Student: How does a binder grip a site that mixes oily loops with acidic side chains and a largely polar helix face? The target is a universal stress protein from Gammaproteobacteria.

Target sequence: MTDYKKVLVAVDGSEESDKIITRALSMAADNHAQLDVVMVFEPLVGGYSFELNMADFEKVQKQHQEQVATQMRAKMAAVSPSVPTQQLHFLRGKPASEIKKLCEQLGTDLLVIGSHGHSPVRAVLGSTANAVLHGIECDVLTIRV

Starting minibinder, 80 residues: MERTVRFRQLGRPRTLRVRIDGDRADIELDGVAYEISAERKAALGAVLDGRVRVQEALPLAPDRKVLIVNNRLFVLRRRN

Structure prediction before any mutation:
């Protein structure tokens, strides 16, 4: 039976990301698979609220994304130094769309994502998981968080 | 409504306190008082009614802070 060779884990940088990454690392190790990590930044909302012009909003958005990416790189260096920086992907856009495109580019055979099946206010990651499952062409493992 | 959010940023513990009471919003970030524009008060209250992730963007000016709560941006002005 063919085991997984290429695992992609998608996270949003929340505290739950640690559990999801840990499970993906275990799956990759058990299968001797390459692990890639992806984080997709959605555009910030409220940037044109009277107190910021578009240039300042774009600057804030870029700085925020760079700060989050730096924090994730530091986390990965601490918990799994064997995952090289080239396997950490920071993308901008619609999460489900960008995740599926990256799966295709990498030849991913297992996608690991979190399922946030709790509060409707917190269903954004749940919506991402649901949207990814429509049309994805590899196996998907959802981690209960 | 009243909420205290403790978060970490760049290895440092941070605290956001928000109290929204009718026509008033009292906001403290690390013990320092701030205001938001009146039209943003409801949006702040709504996003704080659930699970939140808070980060501060780099400052635009000494008297202004930019908070990002989940994916929503709020500009805080220092209270005189």
């Amino acid at each position: 039976m063919t085991d997984y060779k290429k695992v992609l884990v998608a996270v949003d940088g929340s505290e739950e990301s640690d559990k999801i990454i840990t499970r993906a690392l275990s799956m990759a190790a058990d299968n001797h698979a390459q692990l890639d990590v992806v984080m997709v930044f959605e555009p910030l909302v409220g940037g044109y609220s009277f107190e910021l012009n578009m240039a300042d909003f774009e600057k804030v958005q870029k700085q925020h994304q760079e700060q989050v990416a730096t924090q994730m790189r530091a986390k990965m260096a601490a918990v799994s130094p064997s995952v090289p920086t080239q396997q950490l992907h920071f993308l901008r856009g619609k999460p489900a769309s960008e995740i599926k495109k990256l799966c295709e580019q990498l030849g991913t055979d297992l996608l690991v994502i979190g399922s946030h099946g709790h509060s409707p206010v917190r269903a954004v990651l749940g919506s991402t998981a649901n949207a990814v499952l429509h049309g994805i062409e590899c196996d998907v493992l959802t981690i209960r968080v | 409504m009243e909420r205290t959010v403790r978060f970490r940023q760049l290895g440092r513990p941070r605290t956001l306190r928000v109290r929204i009471d009718g026509d008033r919003a009292d906001i403290e970030l690390d013990g320092v008082a701030y205001e938001i524009s009146a039209e943003r008060k409801a949006a702040l209250g709504a996003v704080l009614d659930g699970r939140v992730r808070v980060q501060e963007a780099l400052p635009l000016a000494p008297d202004r802070k930019v908070l990002i709560v989940n994916n929503r941006l709020f500009v805080l002005r220092r209270r005189n």

Tutor: It has to cover nonpolar surface while giving partners to the polar groups it takes out of water. Every structure and binding effect here is a computational judgment from a model's view of the interface, not a measurement. Each variant is built on and compared with the reference, the best design so far.

Student: What happens to the starting binder with Gln9 to Arg, Arg51 to Asn and Leu73 to Ala?

Tutor: It is predicted to bind more weakly. Originally, Gln9 hydrogen-bonds to target Gln67, Arg51 forms a salt bridge with target Glu16, and Leu73 nestles against target Leu52, Phe57 and Val60. Alanine may underfill that oily patch, but the variant cannot be placed reliably.

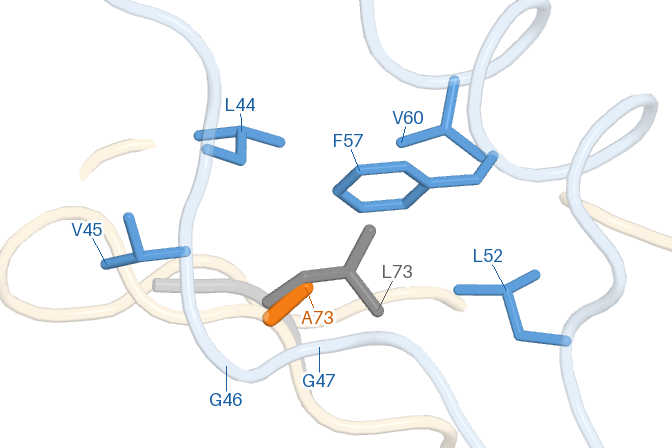
Binder Leu73 to Ala, old side chain gray and new orange, with target residues including Leu52, Phe57 and Val60 in blue. Only one of the repeated predictions is pictured each time, with dashes for its possible hydrogen bonds; the text goes by what most predictions agree on, which may be fewer bonds.

Student: What about Arg51 to Pro, Val54 to Thr and Asn70 to Asp?

Tutor: This is expected to be a much stronger binder and becomes the reference. All are loop replacements. Position 51 loses its salt bridge, but Thr54 now meets target Ser14 and His118, and Asp70 also meets His118. Binder Leu10 gains contact with target Gln67, Thr70 and Gln71, including a backbone hydrogen bond to Gln71. Proline may stiffen its loop helpfully, though no replacement is isolated.

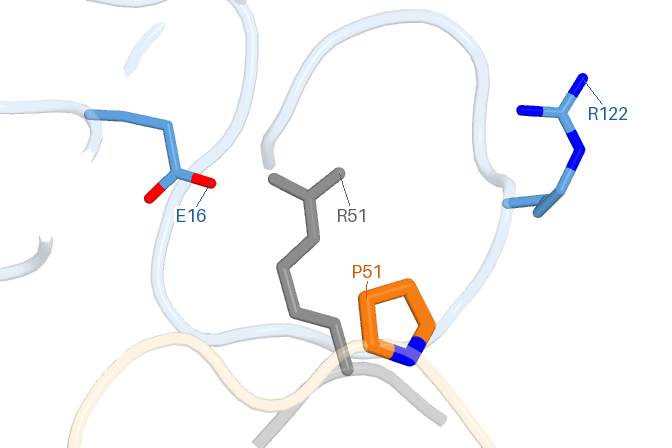
Binder Arg51 to Pro, with target Glu16 and Arg122.

Student: And Gln9 to Val, Leu73 to Tyr and Val75 to Lys?

Tutor: That variant is predicted to bind much more weakly, and its placement is uncertain. Valine cannot make Gln9's side-chain hydrogen bond, and lysine puts a charge where Val75 lies against target Glu51 and Leu52. Either could contribute.

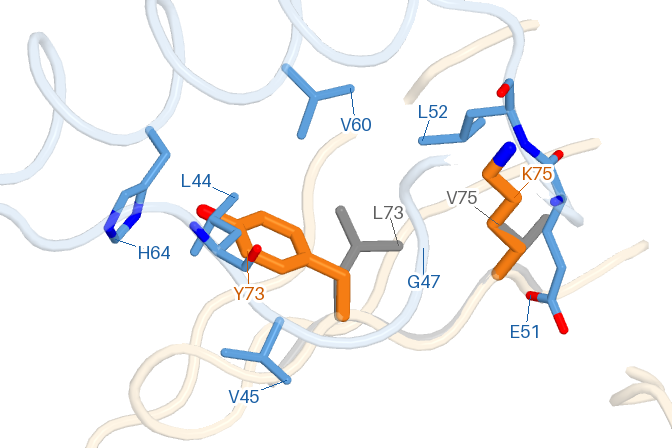
Binder Leu73 to Tyr and Val75 to Lys, overlaid on the earlier pose, with target Val45, Glu51 and Leu52.

Student: How do Arg8 to Leu, Arg40 to Gln and Leu73 to Trp fare?

Tutor: A much weaker binder is expected. Position 8 loses a faint contact with target Gln71, and position 40 trades target Gly46 for a brush with Glu51. Trp73 keeps the oily patch and the backbone hydrogen bond to target Val45. Binder Leu10 loses its bond to target Gln71, so the cost may lie away from the tryptophan.

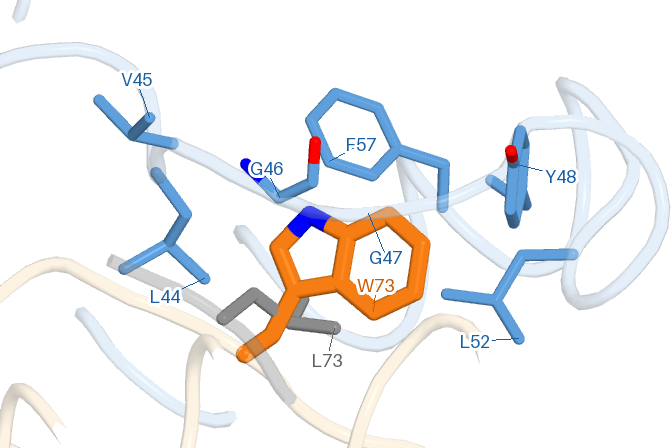
Binder Leu73 to Trp, with target Leu44, Val45, Leu52 and Phe57.

Student: What of Ser37 to Thr, Arg53 to Lys and Leu73 to Tyr?

Tutor: It is predicted to bind about as tightly, so the reference stays. Thr37 loses serine's hydrogen bond to target Glu51, which pairs with binder Arg40 instead. Lys53 preserves the salt bridge to target Glu16, and Tyr73 still covers target Leu52 and Phe57. A ring can apparently fit there.

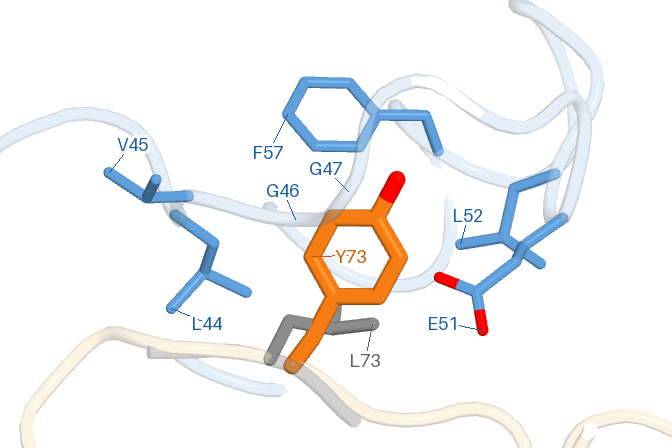
Binder Leu73 to Tyr, with target Val45, Leu52 and Phe57.

Student: Suppose we take Arg40 to Asn, Ile68 to Met and Asp70 to Leu?

Tutor: The result is expected to be a far weaker binder. These positions touch target Gly46, Leu44, His64 and His118 in the reference. Flexible methionine may fit against Leu44 and His64 less well than branched isoleucine, but no dependable pose shows this.

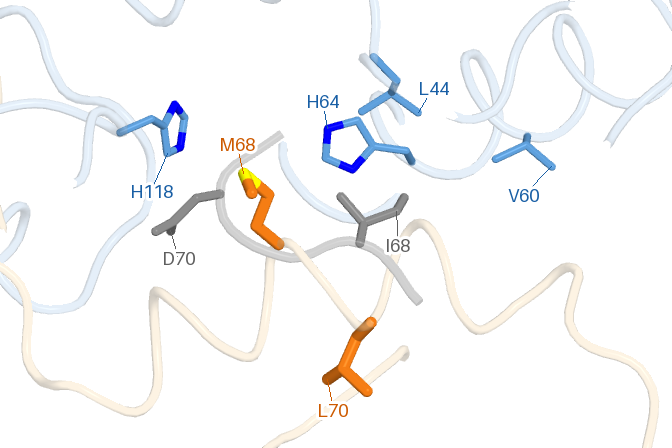
Binder Ile68 to Met and Asp70 to Leu, overlaid on the earlier pose, with target Leu44, His64 and His118.

Student: What do Asp21 to Glu, Leu60 to Lys and Arg72 to Tyr do?

Tutor: The variant is predicted to bind far more weakly. Lys60 gives up leucine's contacts with target Leu52 and Asp56, the binder shifts, and its Leu10 loses part of its hold. Tyr72 sits more fully against target Val45, while position 21 stays off the interface. Lost nonpolar cover at position 60 is a plausible cause.

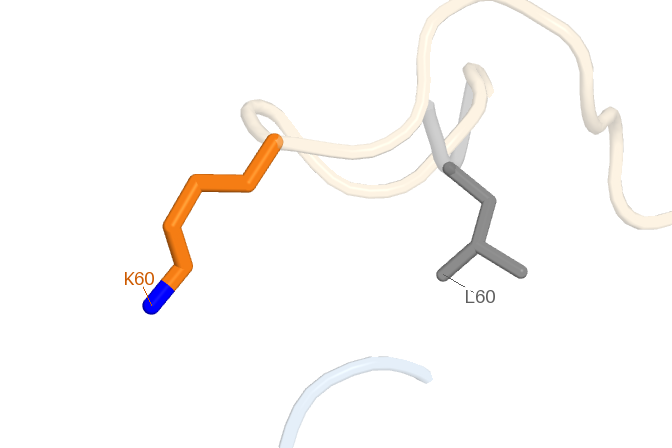
Binder Leu60 to Lys, with the old binder overlaid on the new pose and no target residue near enough to draw.

Student: And Arg40 to Ser, Ile68 to Leu, Asn71 to Phe and Val75 to Lys?

Tutor: This is expected to be a much weaker binder, with no trustworthy placement. Each replaced residue touches the target. Asn71 hydrogen-bonds to the backbone of target Pro43, which a phenyl ring cannot do, but the blame could be shared.

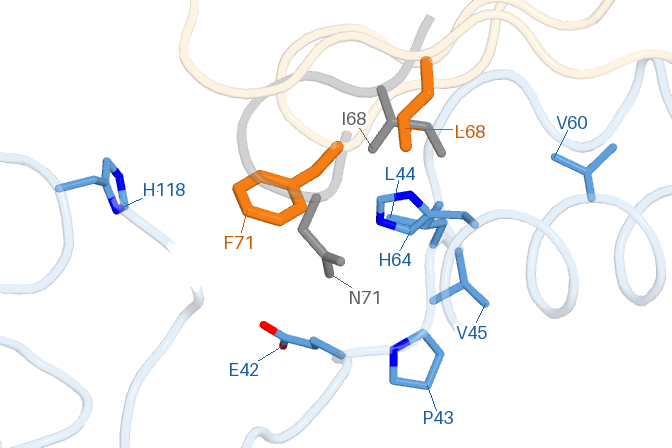
Binder Asn71 to Phe and Ile68 to Leu, with target Pro43, Leu44, Val45 and His64.

Student: How about Arg53 to Ile, Asp70 to Ala and Asn71 to Tyr?

Tutor: It is predicted to bind much more weakly, and its contacts are unresolved. Isoleucine cannot replace Arg53's salt bridge to target Glu16. The other replacements may disturb the contacts with target His118 and Pro43.

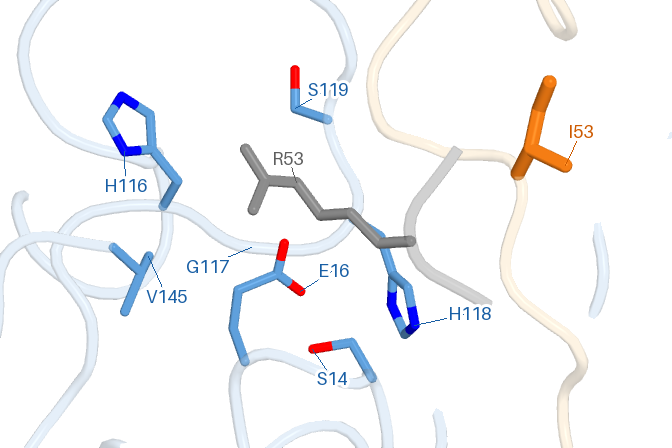
Binder Arg53 to Ile, overlaid on the earlier pose, with target Glu16, His116 and Gly117.

Student: What follows from Arg53 to Lys, Glu56 to Arg, Leu58 to Gln and Val75 to Ala?

Tutor: A weaker binder is expected. Lys53 still pairs with target Glu16, and Arg56 and Gln58 make new hydrogen bonds along the target helix. However, Ala75 no longer reaches target Leu52, and binder Leu10 and Leu73 lose target Thr70 and Leu44 respectively. Polar bonds, which compete with water, may not repay the lost packing.

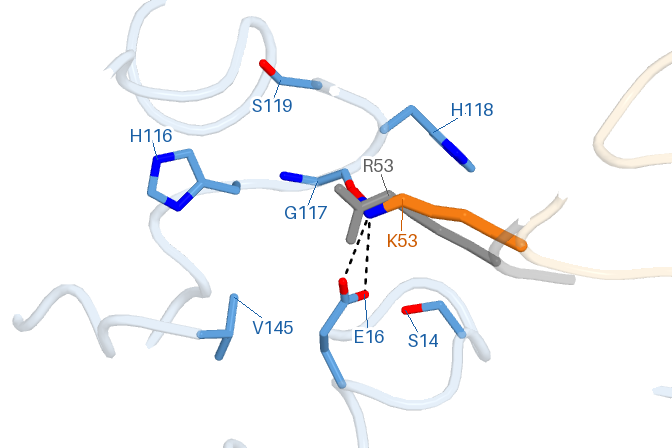
Binder Arg53 to Lys, with target Ser14, Glu16 and His116.

Student: What about Arg40 to Tyr, Leu60 to Phe and Leu73 to Phe?

Tutor: That combination is predicted to bind far more weakly. Tyr40 moves from target Gly46 to Tyr48, Phe60 adds target Val60, and Phe73 retains the oily patch. Binder Leu10 and Ser37 lose hydrogen bonds, but the contacts do not clearly explain so large a drop.

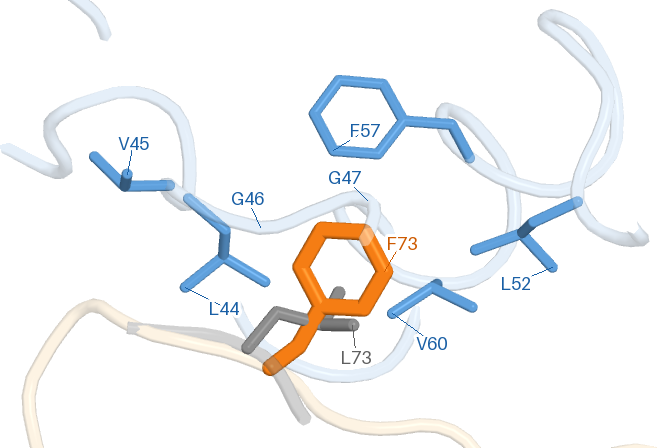
Binder Leu73 to Phe, with target Leu44, Leu52 and Phe57.

Student: And Ser37 to Ala, Ala38 to Pro and Glu56 to Thr?

Tutor: This variant is predicted to bind more tightly and becomes the reference. Ala37 exchanges a hydrogen bond to target Glu51 for contact with target Phe50. Binder Glu39 and Arg40 join it around that ring, and Arg40 pairs with Glu51. Thr56 keeps the hydrogen bond to target His64. Pro38 has no lasting contact, but proline suits helix starts and may help position its neighbors.

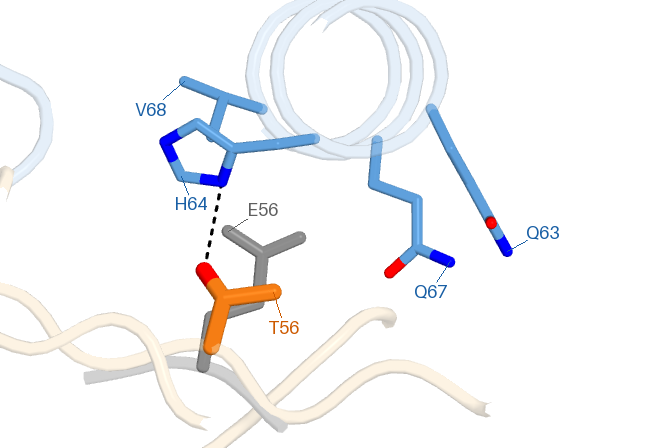
Binder Glu56 to Thr, with target Gln63, His64 and Gln67.

Student: How do Gln9 to Met, Leu10 to Phe and Phe74 to Tyr turn out?

Tutor: They are expected to give a much weaker binder. Met9 loses the hydrogen bond to target Gln67. Phe10 moves toward target Gly13 and Met72, losing the backbone bond to Gln71, while position 74 loses only a glancing touch on target Glu51. Those missing bonds may matter most.

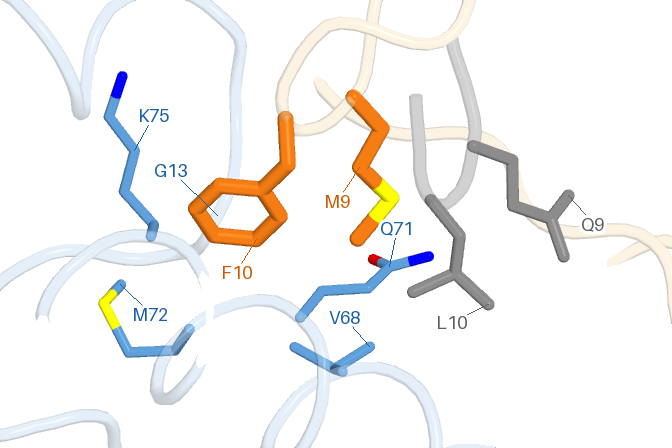
Binder Leu10 to Phe and Gln9 to Met, with the old binder overlaid on the new pose, beside target Gly13, Gln71 and Met72.

Student: What of Gln9 to Leu, Asn71 to Arg and Arg72 to Lys?

Tutor: It is predicted to bind more weakly. Arg71 keeps the bonds to the target backbone and adds a salt bridge to target Glu42, and position 72 still grazes target Val45. But Leu9 cannot hydrogen-bond like glutamine, and binder Leu10 and Arg53 lose their bonds to target Gln71 and Glu16. These losses seem to outweigh the gain.

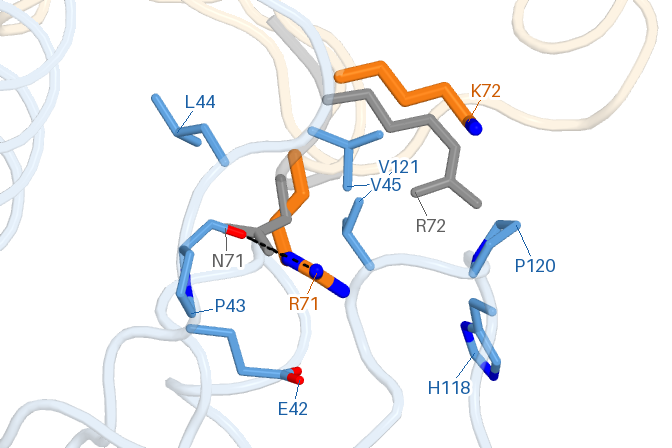
Binder Asn71 to Arg and Arg72 to Lys, with target Glu42, Pro43 and Val45.

Student: Suppose we take Glu39 to Leu, Arg40 to Lys, Arg53 to His and Asp70 to Glu?

Tutor: This is expected to be a weaker binder. Positions 39 and 40 release target Phe50, Lys40 does not pair with target Glu51, and Glu70 leaves target His118. Arg53 now bridges target Asp12 and Glu16 in the reference, whereas His53 offers that pair only a hydrogen bond to Glu16. Shorter, mostly neutral histidine probably suits those acids less well.

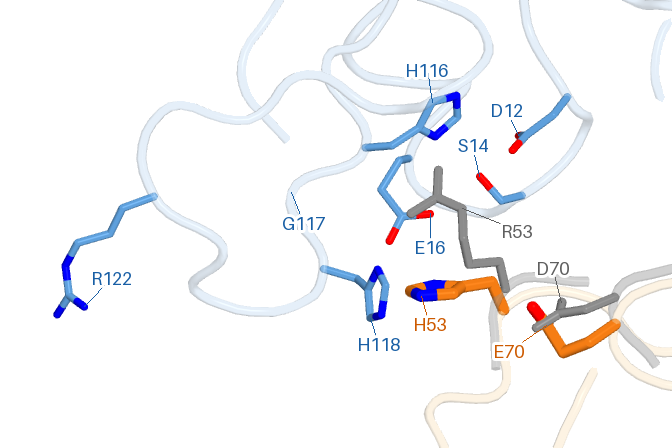
Binder Arg53 to His and Asp70 to Glu, with target Asp12, Glu16 and His118.

Student: And Asp21 to Glu, Pro51 to Arg, Leu60 to Lys and Asp70 to Asn?

Tutor: The variant is predicted to bind more weakly. Arg51 gains salt bridges to target Asp12 and Glu16, and Lys60 to target Asp56, while Glu21 stays uninvolved. Yet Asn70 leaves target His118, and binder Arg40 loses target Tyr48 and Glu51. New charge pairs apparently do not guarantee a better interface.

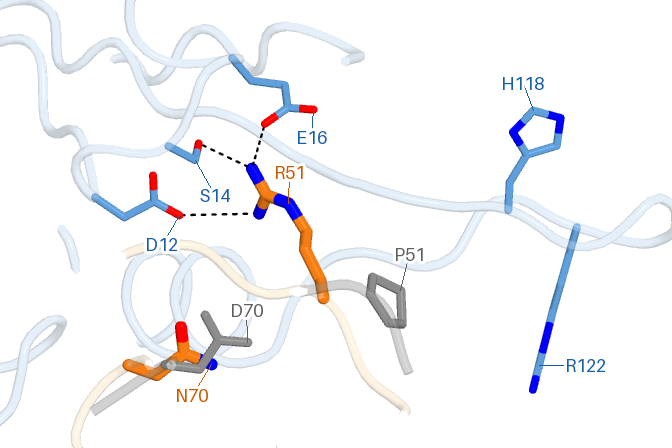
Binder Pro51 to Arg and Asp70 to Asn, with target Asp12, Glu16 and His118.

Student: What happens with Arg40 to Lys, Arg53 to Met, Asn71 to Tyr and Phe74 to Leu?

Tutor: A far weaker binder is expected. The arginines' salt bridges disappear, Tyr71 loses the hydrogen bond to target Pro43, and Leu74 no longer brushes target Glu51. Binder Ala37 and Glu39 also leave target Phe50, suggesting damage across several regions.

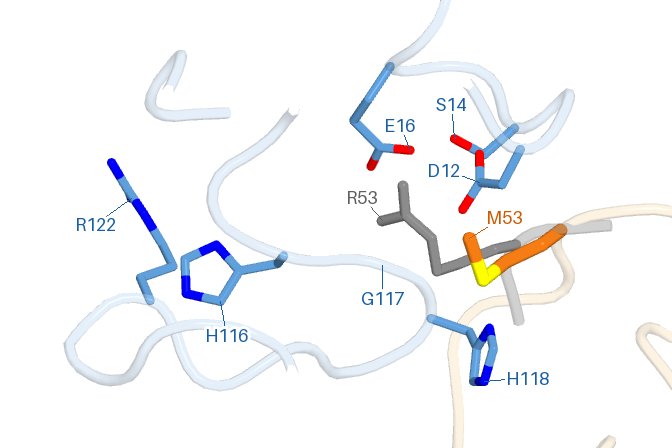
Binder Arg53 to Met, with target Asp12, Ser14 and Glu16.

Student: How about Leu10 to Phe, Arg53 to Lys and Ile68 to His?

Tutor: It is predicted to bind much more weakly, without a credible pose. Phenylalanine may fit poorly where Leu10 meets the target helix, and histidine brings polarity beside target Leu44. Lysine keeps Arg53's charge and is tolerated in an earlier variant, making it a less obvious suspect.

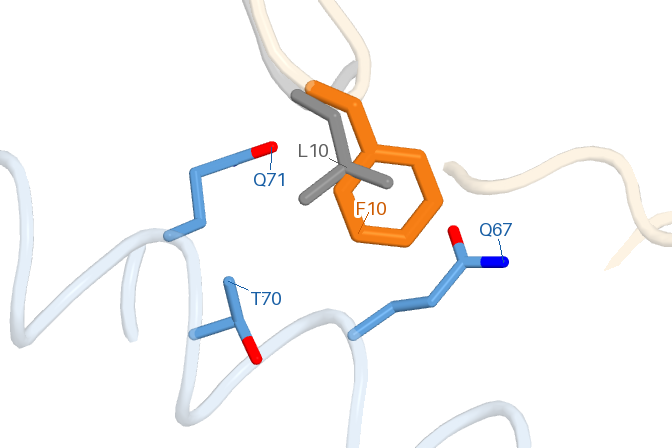
Binder Leu10 to Phe, overlaid on the earlier pose, with target Gln67, Thr70 and Gln71.

Student: What do Arg14 to His, Gly45 to Arg, Leu60 to Phe and Val69 to Ile do?

Tutor: This variant is predicted to bind more tightly and becomes the reference. Leu60 touches only target Asp56, whereas Phe60 also spans target Leu52 and Val60, and binder Leu73 and Val75 regain Leu52. The other replacements make no lasting target contact but could support the fold. The ring plausibly helps, though it also appears in a much poorer variant alongside Tyr40 and Phe73, so context seems to matter.

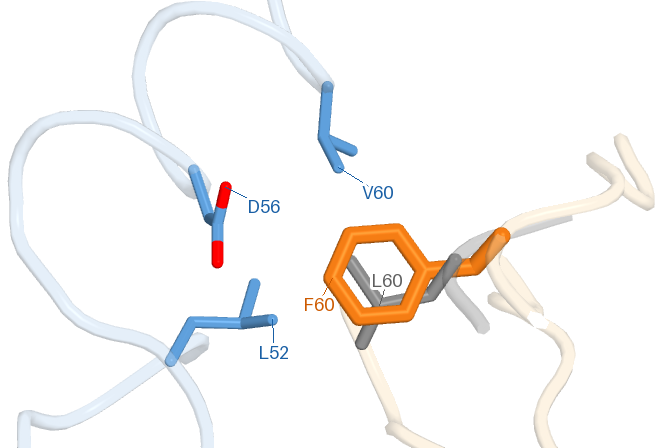
Binder Leu60 to Phe, with target Leu52, Asp56 and Val60.

Student: Which design is best overall?

Tutor: This reference, which is expected to be a much stronger binder than the start and has a confidently modelled interface. It carries Arg14 to His, Ser37 to Ala, Ala38 to Pro, Gly45 to Arg, Arg51 to Pro, Val54 to Thr, Glu56 to Thr, Leu60 to Phe, Val69 to Ile and Asn70 to Asp.

Final sequence: MERTVRFRQLGRPHTLRVRIDGDRADIELDGVAYEIAPERKAALRAVLDGPVRTQTALPFAPDRKVLIIDNRLFVLRRRN

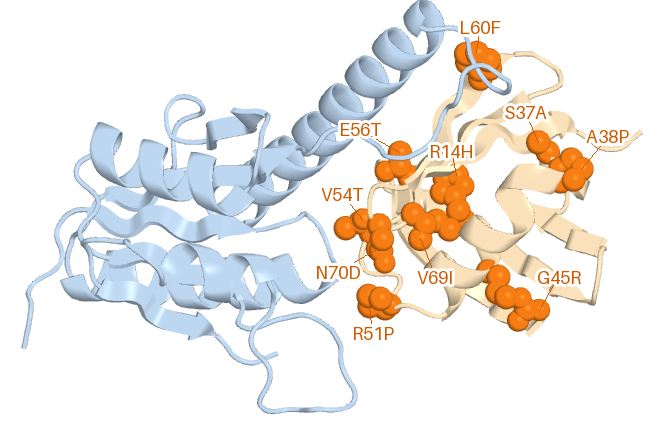
The final complex, target pale blue and binder pale orange, with side chains that differ from the start as orange spheres.

Student: So what does this target want from a binder?

Tutor: The predictions favor a nonpolar strand face, with binder Phe60, Val66, Ile68, Leu73 and Val75 covering target Leu44, Leu52, Phe57 and Val60. Binder Asn71 and Leu73 pair backbone to backbone with target Val45, and the asparagine also bonds to target Pro43.

Around that core, they favor hydrogen-bonding side chains at binder positions 9 and 56 for target Gln67 and His64, with leucines at 10 and 58 against the same helix. Arginine suits binder position 53, facing target Asp12 and Glu16, and position 40, facing target Glu51. Small binder residues Ala37 and Thr54 fit against target Phe50 and Ser14.

They disfavor variants that shrink binder Leu73 or Val75, put lysine at 60 or 75, put rings at 10 or 71, replace Gln9 or Ile68, or remove the positive charge at 53. Because replacements come in groups, each preference remains an inference.